The starting design was a 64-residue minibinder that lay against a ubiquinone-binding protein from Alphaproteobacteria through two helices.

Target sequence: MRYEESRIINHTPVNLFNLVSDVNKYPEFLPWCKGARVKNIRDNVFEADLIIGFKIYKEIYSSRIYLDDTNNKIYVEYKDGPFEYLENSWVFKKNNNGCKVEFMVDFKFKSIFLQTIMETLFSEAVRRMVKAFENRANQLYS

Starting binder sequence: LSKKSLKKIRELIEEMQEDVEEKAEESGVPPAIAEMAGYQFLMLFLLAVVRGHMKEDAEEAARQ

Folding the sequences together gives this model.
């Protein structure tokens, strides 16, 4: 399943690229990220171990991050697991006074049963998060 | 995957949503960035939750 979203955010492309690429800071501002460890840094590629958790649920996931700081692009692939693939990308483009942020996540499981369940739940959870963000924005500007 | 387990998972999604809102406020990070970054972790976390409940449902069925 591929989910794509773009938004215009009032910050520079370089500032947002630096924010998203600083994986050691993820536990400070990302939901359910309880810890991060960056390793195997070579050129514009590094690996990260991420502790993802909420309540009693906790898992460690390993990823490889490819940075293109010339074009302000980030590509992430996840290693091992029930996936055929799991990948994510960010593109930060100059847009008038701010930045157009292009986000993508794409996942395919080896099991079609798991794929069907995960597509349904992911779509529902994303829809809930988008709605909550919109409601909060409305409250701040009402 | 049972109807009971799906209800519990949906309740968990609502609680996770509250955590996103709290983290964004505390960090000072643009909320849209925190939300979009959260989508990549959301899939991973839901996988762990779904697999856990699949195991729990199988164990409950074996007892009944």
């Amino acid at each position: 399943m591929r989910y794509e979203e773009s938004r215009i955010i009032n910050h520079t492309p370089v500032n947002l690229f630096n924010l998203v690429s600083d994986v050691n800071k993820y536990p400070e501002f990302l939901p359910w990220c309880k810890g991060a460890r960056v390793k195997n840094i070579r050129d514009n590629v590094f690996e990260a171990d991420l502790i993802i958790g909420f309540k009693i649920y906790k898992e460690i996931y390993s990823s490889r991050i490819y940075l293109d700081d010339t074009n302000n692009k980030i590509y992430v692939e996840y290693k091992d697991g029930p996936f055929e693939y799991l990948e994510n990308s960010w593109v930060f483009k100059k847009n008038n006074n701010g930045c157009k942020v292009e986000f993508m996540v794409d996942f395919k499981f080896k099991s079609i049963f798991l794929q069907t369940i995960m597509e349904t739940l992911f779509s529902e959870a994303v829809r809930r998060m988008v709605k909550a963000f919109e409601n909060r924005a409305n409250q701040l500007y009402s | 995957l049972s109807k009971k387990s799906l209800k519990k998972i949906r309740e968990l999604i609502e609680e996770m949503q509250e955590d996103v809102e709290e983290k964004a406020e505390e960090s000072g990070v643009p909320p849209a960035i925190a939300e979009m970054a959260g989508y990549q972790f959301l899939m991973l976390f839901l996988l762990a939750v779904v697999r856990g409940h699949m195991k729990e449902d199988a164990e409950e069925a074996a007892r009944q």

The binder's second helix ran along a largely aromatic and aliphatic surface of the target's strands and helices. Its first helix covered target Trp32 and Phe54 and formed salt bridges with target Lys55, Glu124, Arg128 and Arg136. All structures were computed, and every effect came from comparing predicted interfaces rather than from measurement. Each variant was made from, and compared with, the best binder so far, termed the reference.

H53M replaced a histidine in the binder's second helix that hydrogen-bonded to target Tyr57. For this variant, predicted affinity relative to the reference stayed level. Methionine rested against the same tyrosine, so nonpolar contact may have offset the lost bond. The starting design remained the reference.

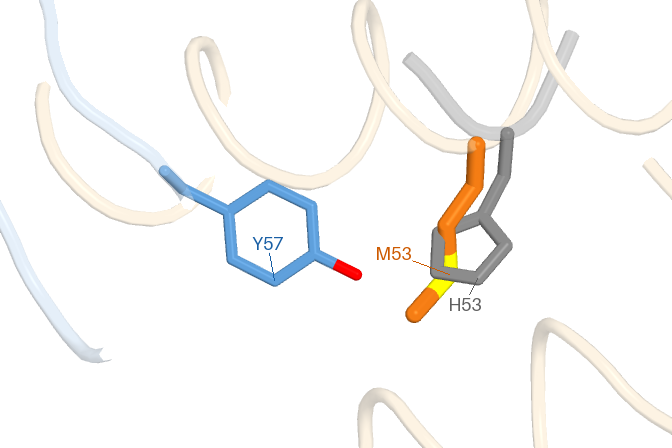
H53M beside target Tyr57, with the old side chain in gray, the new one in orange and target residues in blue. Here and below, any dashes link polar atoms that lie close in one sampled model; some don't hold up in repeat predictions, and the text doesn't count them.

Q40N shortened a glutamine, midway along the second helix, that hydrogen-bonded to target Tyr78 and touched Asn88. The change was computed to be neutral for binding and was not kept. Asparagine bonded to target Asn88 instead, apparently trading one polar partner for a comparable one.

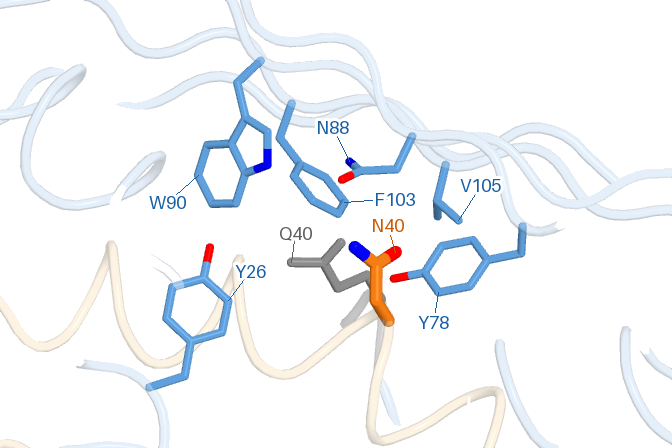
Q40N among target Tyr78, Asn88 and Trp90.

M36L/L46V altered binder Met36, which lay across target Glu5, Arg7, Trp90, Val101 and Phe103, and binder Leu46, which met target Met118 and Leu121. The pair was predicted to leave binding as it was, and the reference stood. Of those partners only Val101 was lost, suggesting that the substitutes covered much the same hydrophobic surface.

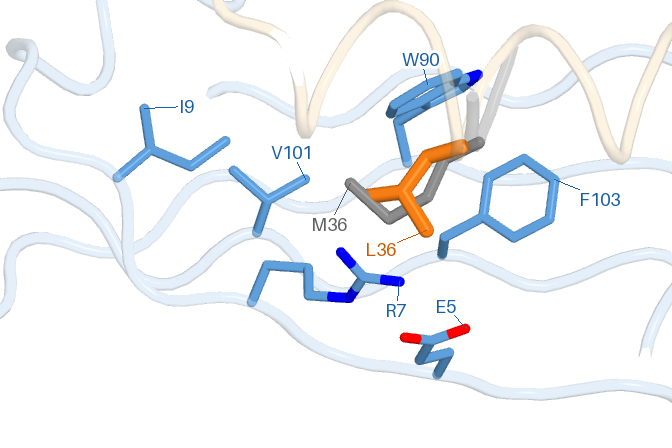
M36L with target Arg7, Trp90, Val101 and Phe103.

L44V trimmed a second-helix leucine that contacted target Tyr61, Tyr78 and Leu86 and made a backbone hydrogen bond with Tyr61. Modelled affinity for the target held steady, and the mutation was set aside. Valine retained only the packing against Tyr61. The contacts did not explain why these losses cost so little.

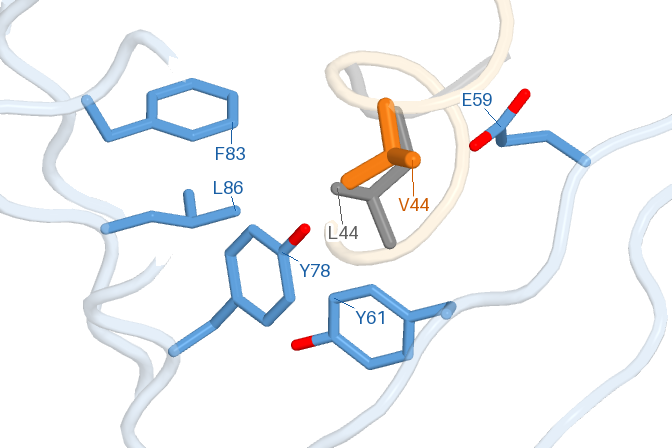
L44V near target Tyr61, Tyr78 and Leu86.

A37V enlarged a second-helix alanine facing target Leu30 and Trp90. The predicted effect on binding was neutral, so alanine stayed. Valine also reached target Tyr26 and Phe29, while binder Leu42 lost contact with target Trp32. The site seemed to have spare room, although filling it brought no net benefit.

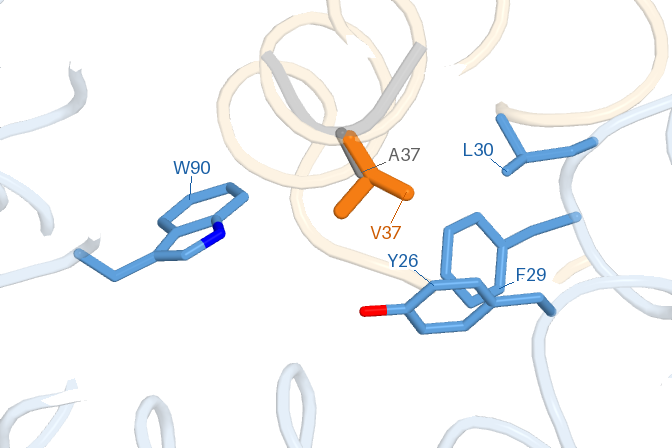
A37V among target Tyr26, Phe29, Leu30 and Trp90.

Q17R placed a positive charge in the first helix, where glutamine had touched target Arg128 and Ala132. In the model, binding was essentially unchanged, and the mutation was dropped. Arginine kept both partners and added target Met129. Any gain from its longer chain may have been cancelled by the like charge of Arg128.

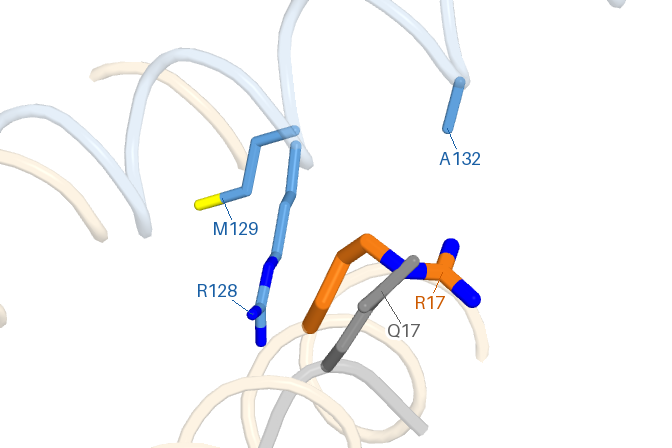
Q17R beside target Arg128, Met129 and Ala132.

L12I/A37I changed binder Leu12, which lay against target Phe54, Lys55 and Tyr57, and binder Ala37, next to target Leu30 and Trp90. Predicted affinity stayed level with that of the reference, which was retained. Binder Ile12 lost target Lys55, whereas binder Ile37 added target Val20, Tyr26 and Phe29. As with valine, extra bulk at position 37 appeared to be tolerated without being rewarded.

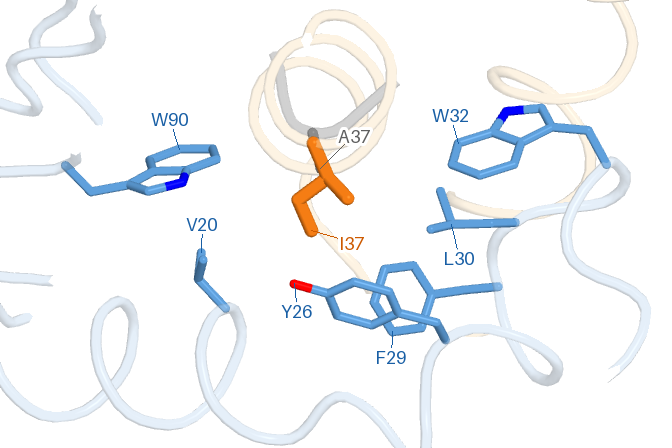
A37I with target Val20, Tyr26, Phe29, Leu30 and Trp90.

M36F/Q40Y introduced aromatic rings opposite the target's strands. Binder Met36 had touched a patch around target Trp90 and Phe103, and binder Gln40 had bonded to target Tyr78. The combination was computed as neutral for binding and was not adopted. Phenylalanine kept the methionine's partners and added target Ser6, while tyrosine hydrogen-bonded to target Ser63 and lay against Leu86 and Asn88. This surface apparently accommodated large rings without preferring them.

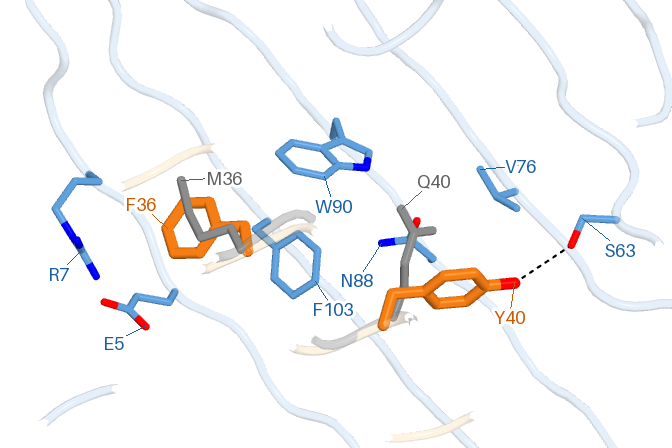
M36F/Q40Y among target Arg7, Ser63, Asn88, Trp90 and Phe103.

E14D shortened a first-helix glutamate that lay along target Arg128 and formed a salt bridge with it. Binding was predicted to remain as it was, and glutamate was kept. Aspartate preserved the salt bridge without the packing, which suggested that chain length mattered little here.

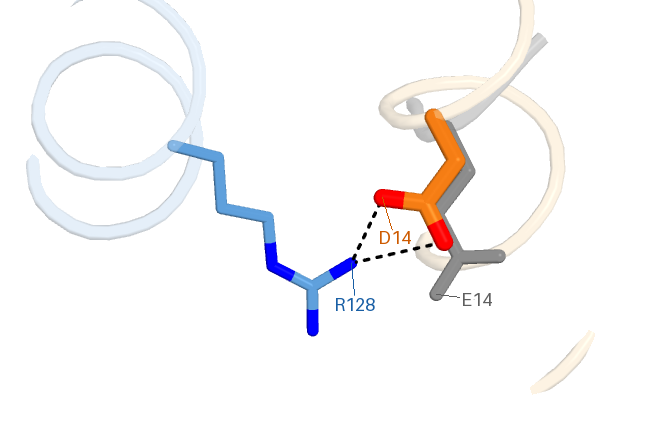
E14D opposite target Arg128.

L47K put a charge in place of a second-helix leucine surrounded by target Pro82, Phe83, Phe109, Leu114 and Met118. For this variant, computed affinity was about the same, leaving the reference in place. Lysine lost target Leu114 and Met118 but gained Tyr61 and a salt bridge with Asp80. Its aliphatic stem probably stood in for part of the leucine, with the charge pair making up the difference.

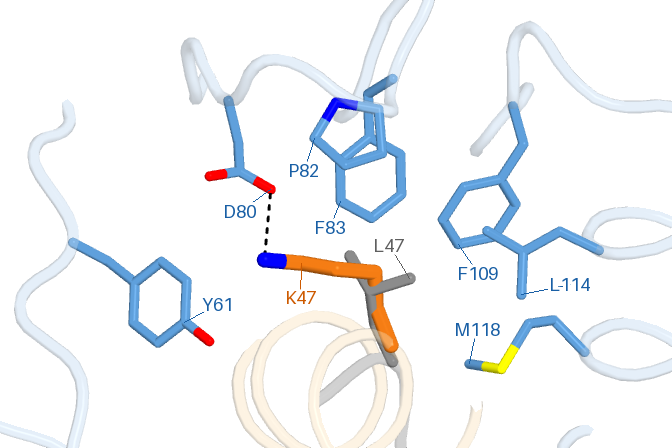
L47K with target Tyr61, Asp80, Pro82, Phe83 and Phe109.

V20L/Q40T changed both helices. Binder Val20 had touched target Pro31, Trp32 and Met129, and binder Gln40 had engaged target Tyr78 and Asn88. The pair was predicted to be strongly stabilizing for binding and became the reference. Leucine kept the valine's partners and reached target Phe133, while threonine sat against target Tyr78 without a hydrogen bond. Binder Leu6 and Ile13 also gained contact with target Leu121. Fuller hydrophobic packing at position 20 and a more compact side chain at position 40 could both have contributed, but neither mutation was tested alone.

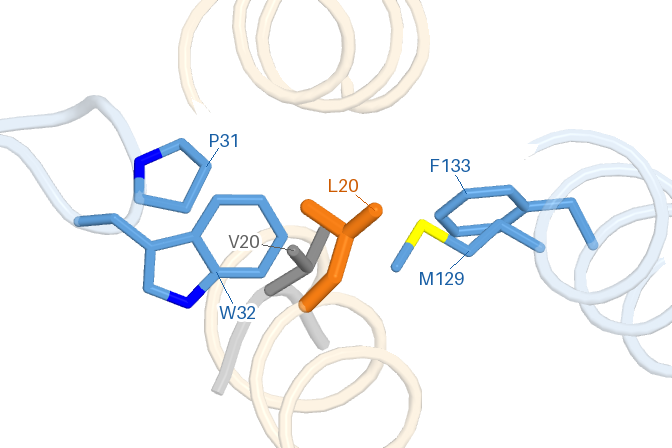
V20L among target Pro31, Trp32, Met129 and Phe133.

L1I/A34E altered the binder's N-terminal leucine, which touched target Ile117, and binder Ala34, which only grazed target Phe29, Leu30 and Pro31. These mutations left modelled binding as it was and were not carried forward. Isoleucine kept the terminal contact. Glutamate met target Pro31 and Phe133 and formed a salt bridge with Arg136, whose packing with binder Glu25 was lost. The cost of partly burying a charge may have absorbed any gain.

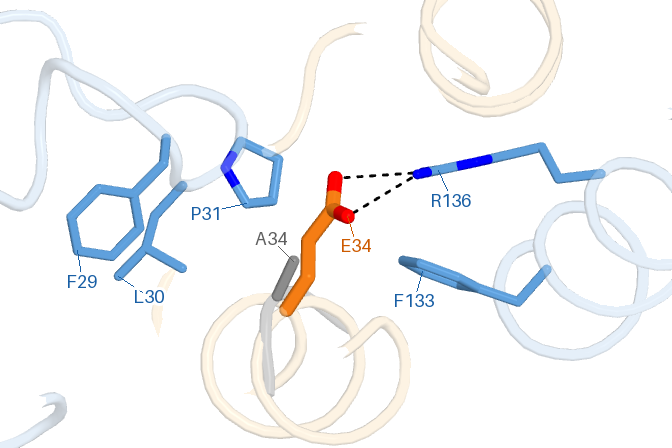
A34E near target Pro31, Phe133 and Arg136.

T40N/L46V replaced binder Thr40, which rested on target Tyr78, and binder Leu46, beside target Met118 and Leu121. Predicted affinity relative to the reference fell, and the variant was discarded. Asparagine left Tyr78 to hydrogen-bond with target Asn88, while valine kept the leucine's partners. Because L46V had been tolerated alongside M36L, the loss of threonine seemed the likelier cause, although it was not isolated.

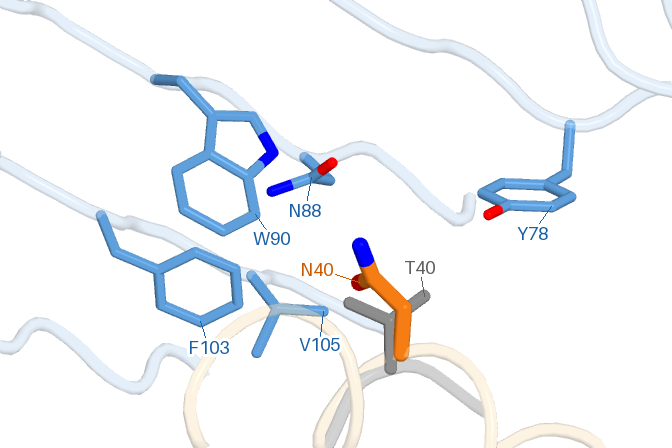
T40N with target Tyr78, Asn88 and Val105.

T40Q/L47A restored glutamine in place of the threonine on target Tyr78 and truncated binder Leu47, which contacted target Pro82, Phe109, Leu114 and Met118. The change was computed to be destabilizing for binding and was rejected. Glutamine regained its hydrogen bond to Tyr78, but alanine reached only target Phe109 and Met118. Reduced hydrophobic contact, the removal of threonine or both may have been responsible.

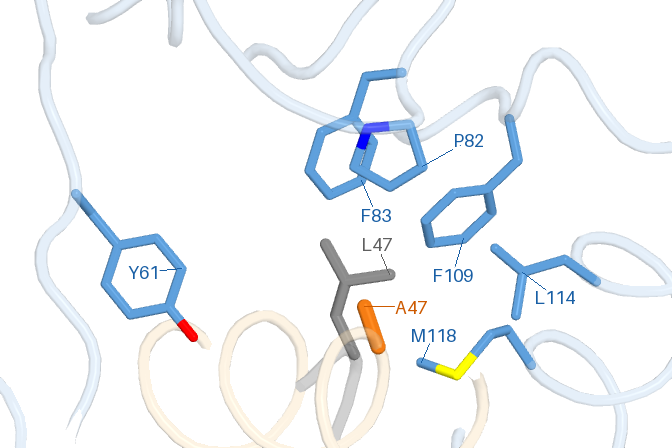
L47A among target Pro82, Phe109, Leu114 and Met118.

Q17V/I33L changed binder Gln17, which now hydrogen-bonded to target Arg128 and touched Met129, and binder Ile33, which met target Ile9, Val20, Trp90 and Val101. The pair was predicted to leave binding unaltered, and the reference held. Valine lay against both of the glutamine's partners without the bond, and leucine exchanged target Val101 for Leu19. Nonpolar contact was broadly conserved, which probably accounted for the result.

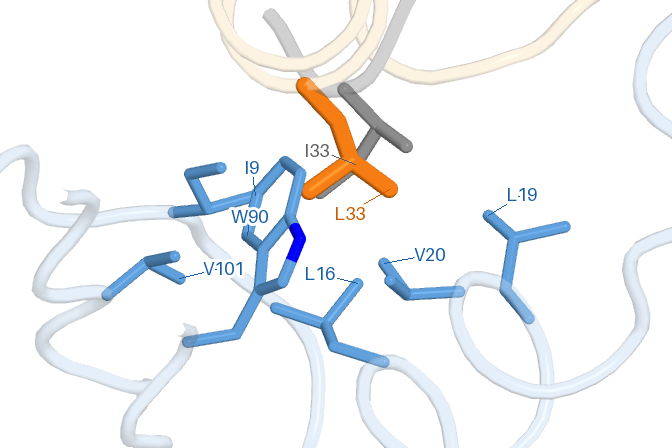
I33L with target Ile9, Leu19, Val20, Trp90 and Val101.

L47M/M54F altered binder Leu47, in its site between target Pro82, Phe109, Leu114 and Met118, and binder Met54, which touched target Phe113. For this variant, modelled affinity fell, and neither mutation was kept. Methionine gained target Tyr61 and Phe83 but lost Leu114 and Met118, while phenylalanine met target Ile117 instead of Phe113. Lysine at position 47 had shifted similarly without penalty, so that shift alone was an unlikely explanation. The ring at position 54, or the lost contact between binder Leu20 and target Met129, may have contributed.

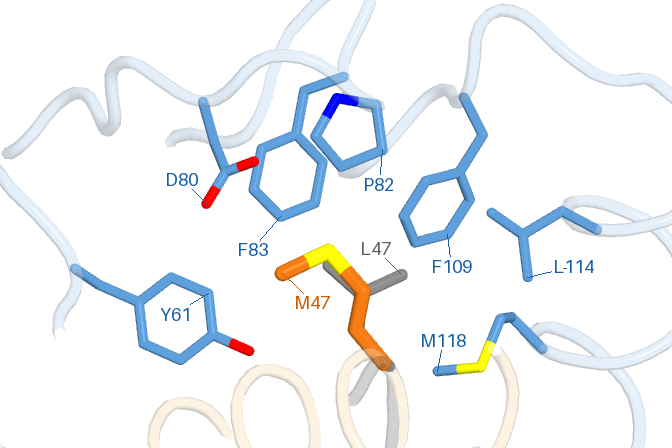
L47M among target Tyr61, Pro82, Phe83, Phe109 and Met118.

F45V removed a second-helix aromatic ring that lay over target Gly53, Phe54 and Tyr57. The mutation was predicted to be stabilizing for binding and joined V20L/Q40T in the reference. Valine kept target Phe54 and contacted Trp32 and Ile52 in place of the other partners. A compact, branched side chain probably fitted among these bulky residues more easily than the ring had.

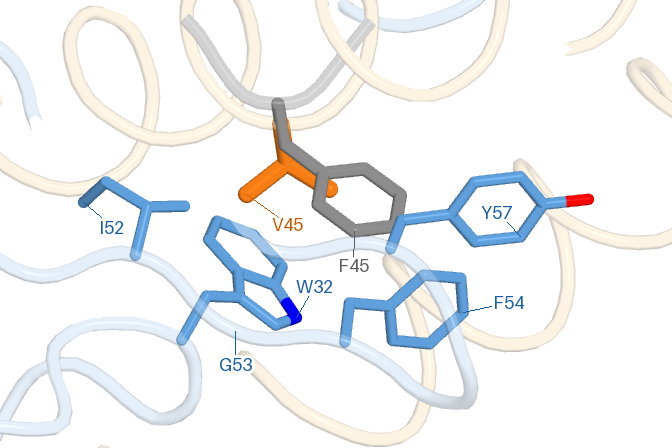
F45V with target Trp32, Ile52, Phe54 and Tyr57.

Q17V/E21V replaced polar residues in the binder's first helix: Gln17, which by then touched only target Met129, and Glu21, which touched target Phe133. Together the mutations were predicted to strengthen binding, and the variant became the reference. Binder Val17 lay against target Arg128 and Met129, and binder Val21 against target Ala132, Phe133 and Arg136. Nonpolar side chains plausibly suited this helical face, including the aliphatic stems of its arginines. The neutral result for Q17V/I33L hinted at a larger role for E21V, but the backgrounds differed and neither mutation was isolated.

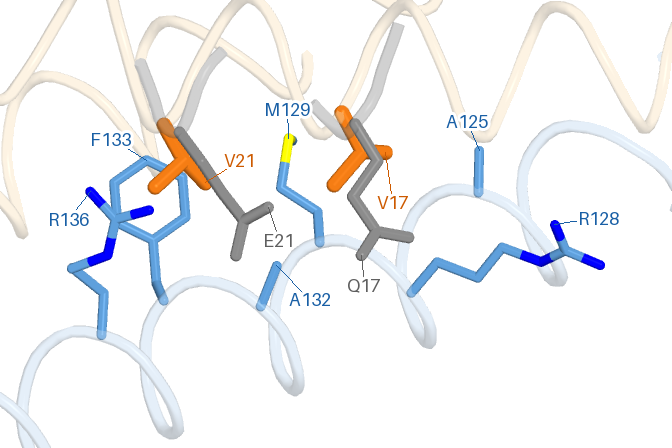
Q17V/E21V along target Arg128, Met129, Ala132, Phe133 and Arg136.

The best design overall carried Q17V/V20L/E21V/Q40T/F45V. Its predicted binding was far better than that of the starting design, and its interface was modelled with confidence.

Final binder sequence: LSKKSLKKIRELIEEMVEDLVEKAEESGVPPAIAEMAGYTFLMLVLLAVVRGHMKEDAEEAARQ

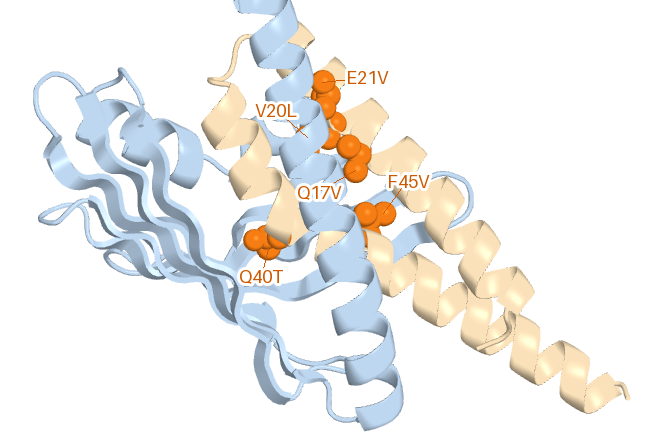
The final complex, with the target in pale blue, the binder in pale orange and the side chains that differ from the start as orange spheres.

Overall, the predictions favored a hydrophobic second helix, in which binder Ile33, Met36, Tyr39, Phe41, Leu42, Met43, Leu44, Leu46 and Leu47 supplied much of the contact. Within it, they preferred valine to phenylalanine at position 45, and the best variants had a compact threonine at position 40, against target Tyr78. On the first helix they favored aliphatic residues, with leucine at position 20 spanning target Trp32 and Phe133, and valines at 17 and 21 along the target helix from Arg128 to Arg136. Binder Arg10, Glu14, Glu15, Glu25 and Glu35 provided salt bridges around this core.

Extra bulk at binder positions 36 and 37 and new salt bridges from positions 34 and 47 brought no predicted gain in the variants tried. The predictions argued against restoring the ring at position 45, and against paired changes that put an amide at 40 while shrinking 46 or 47, or that combined methionine at 47 with phenylalanine at 54.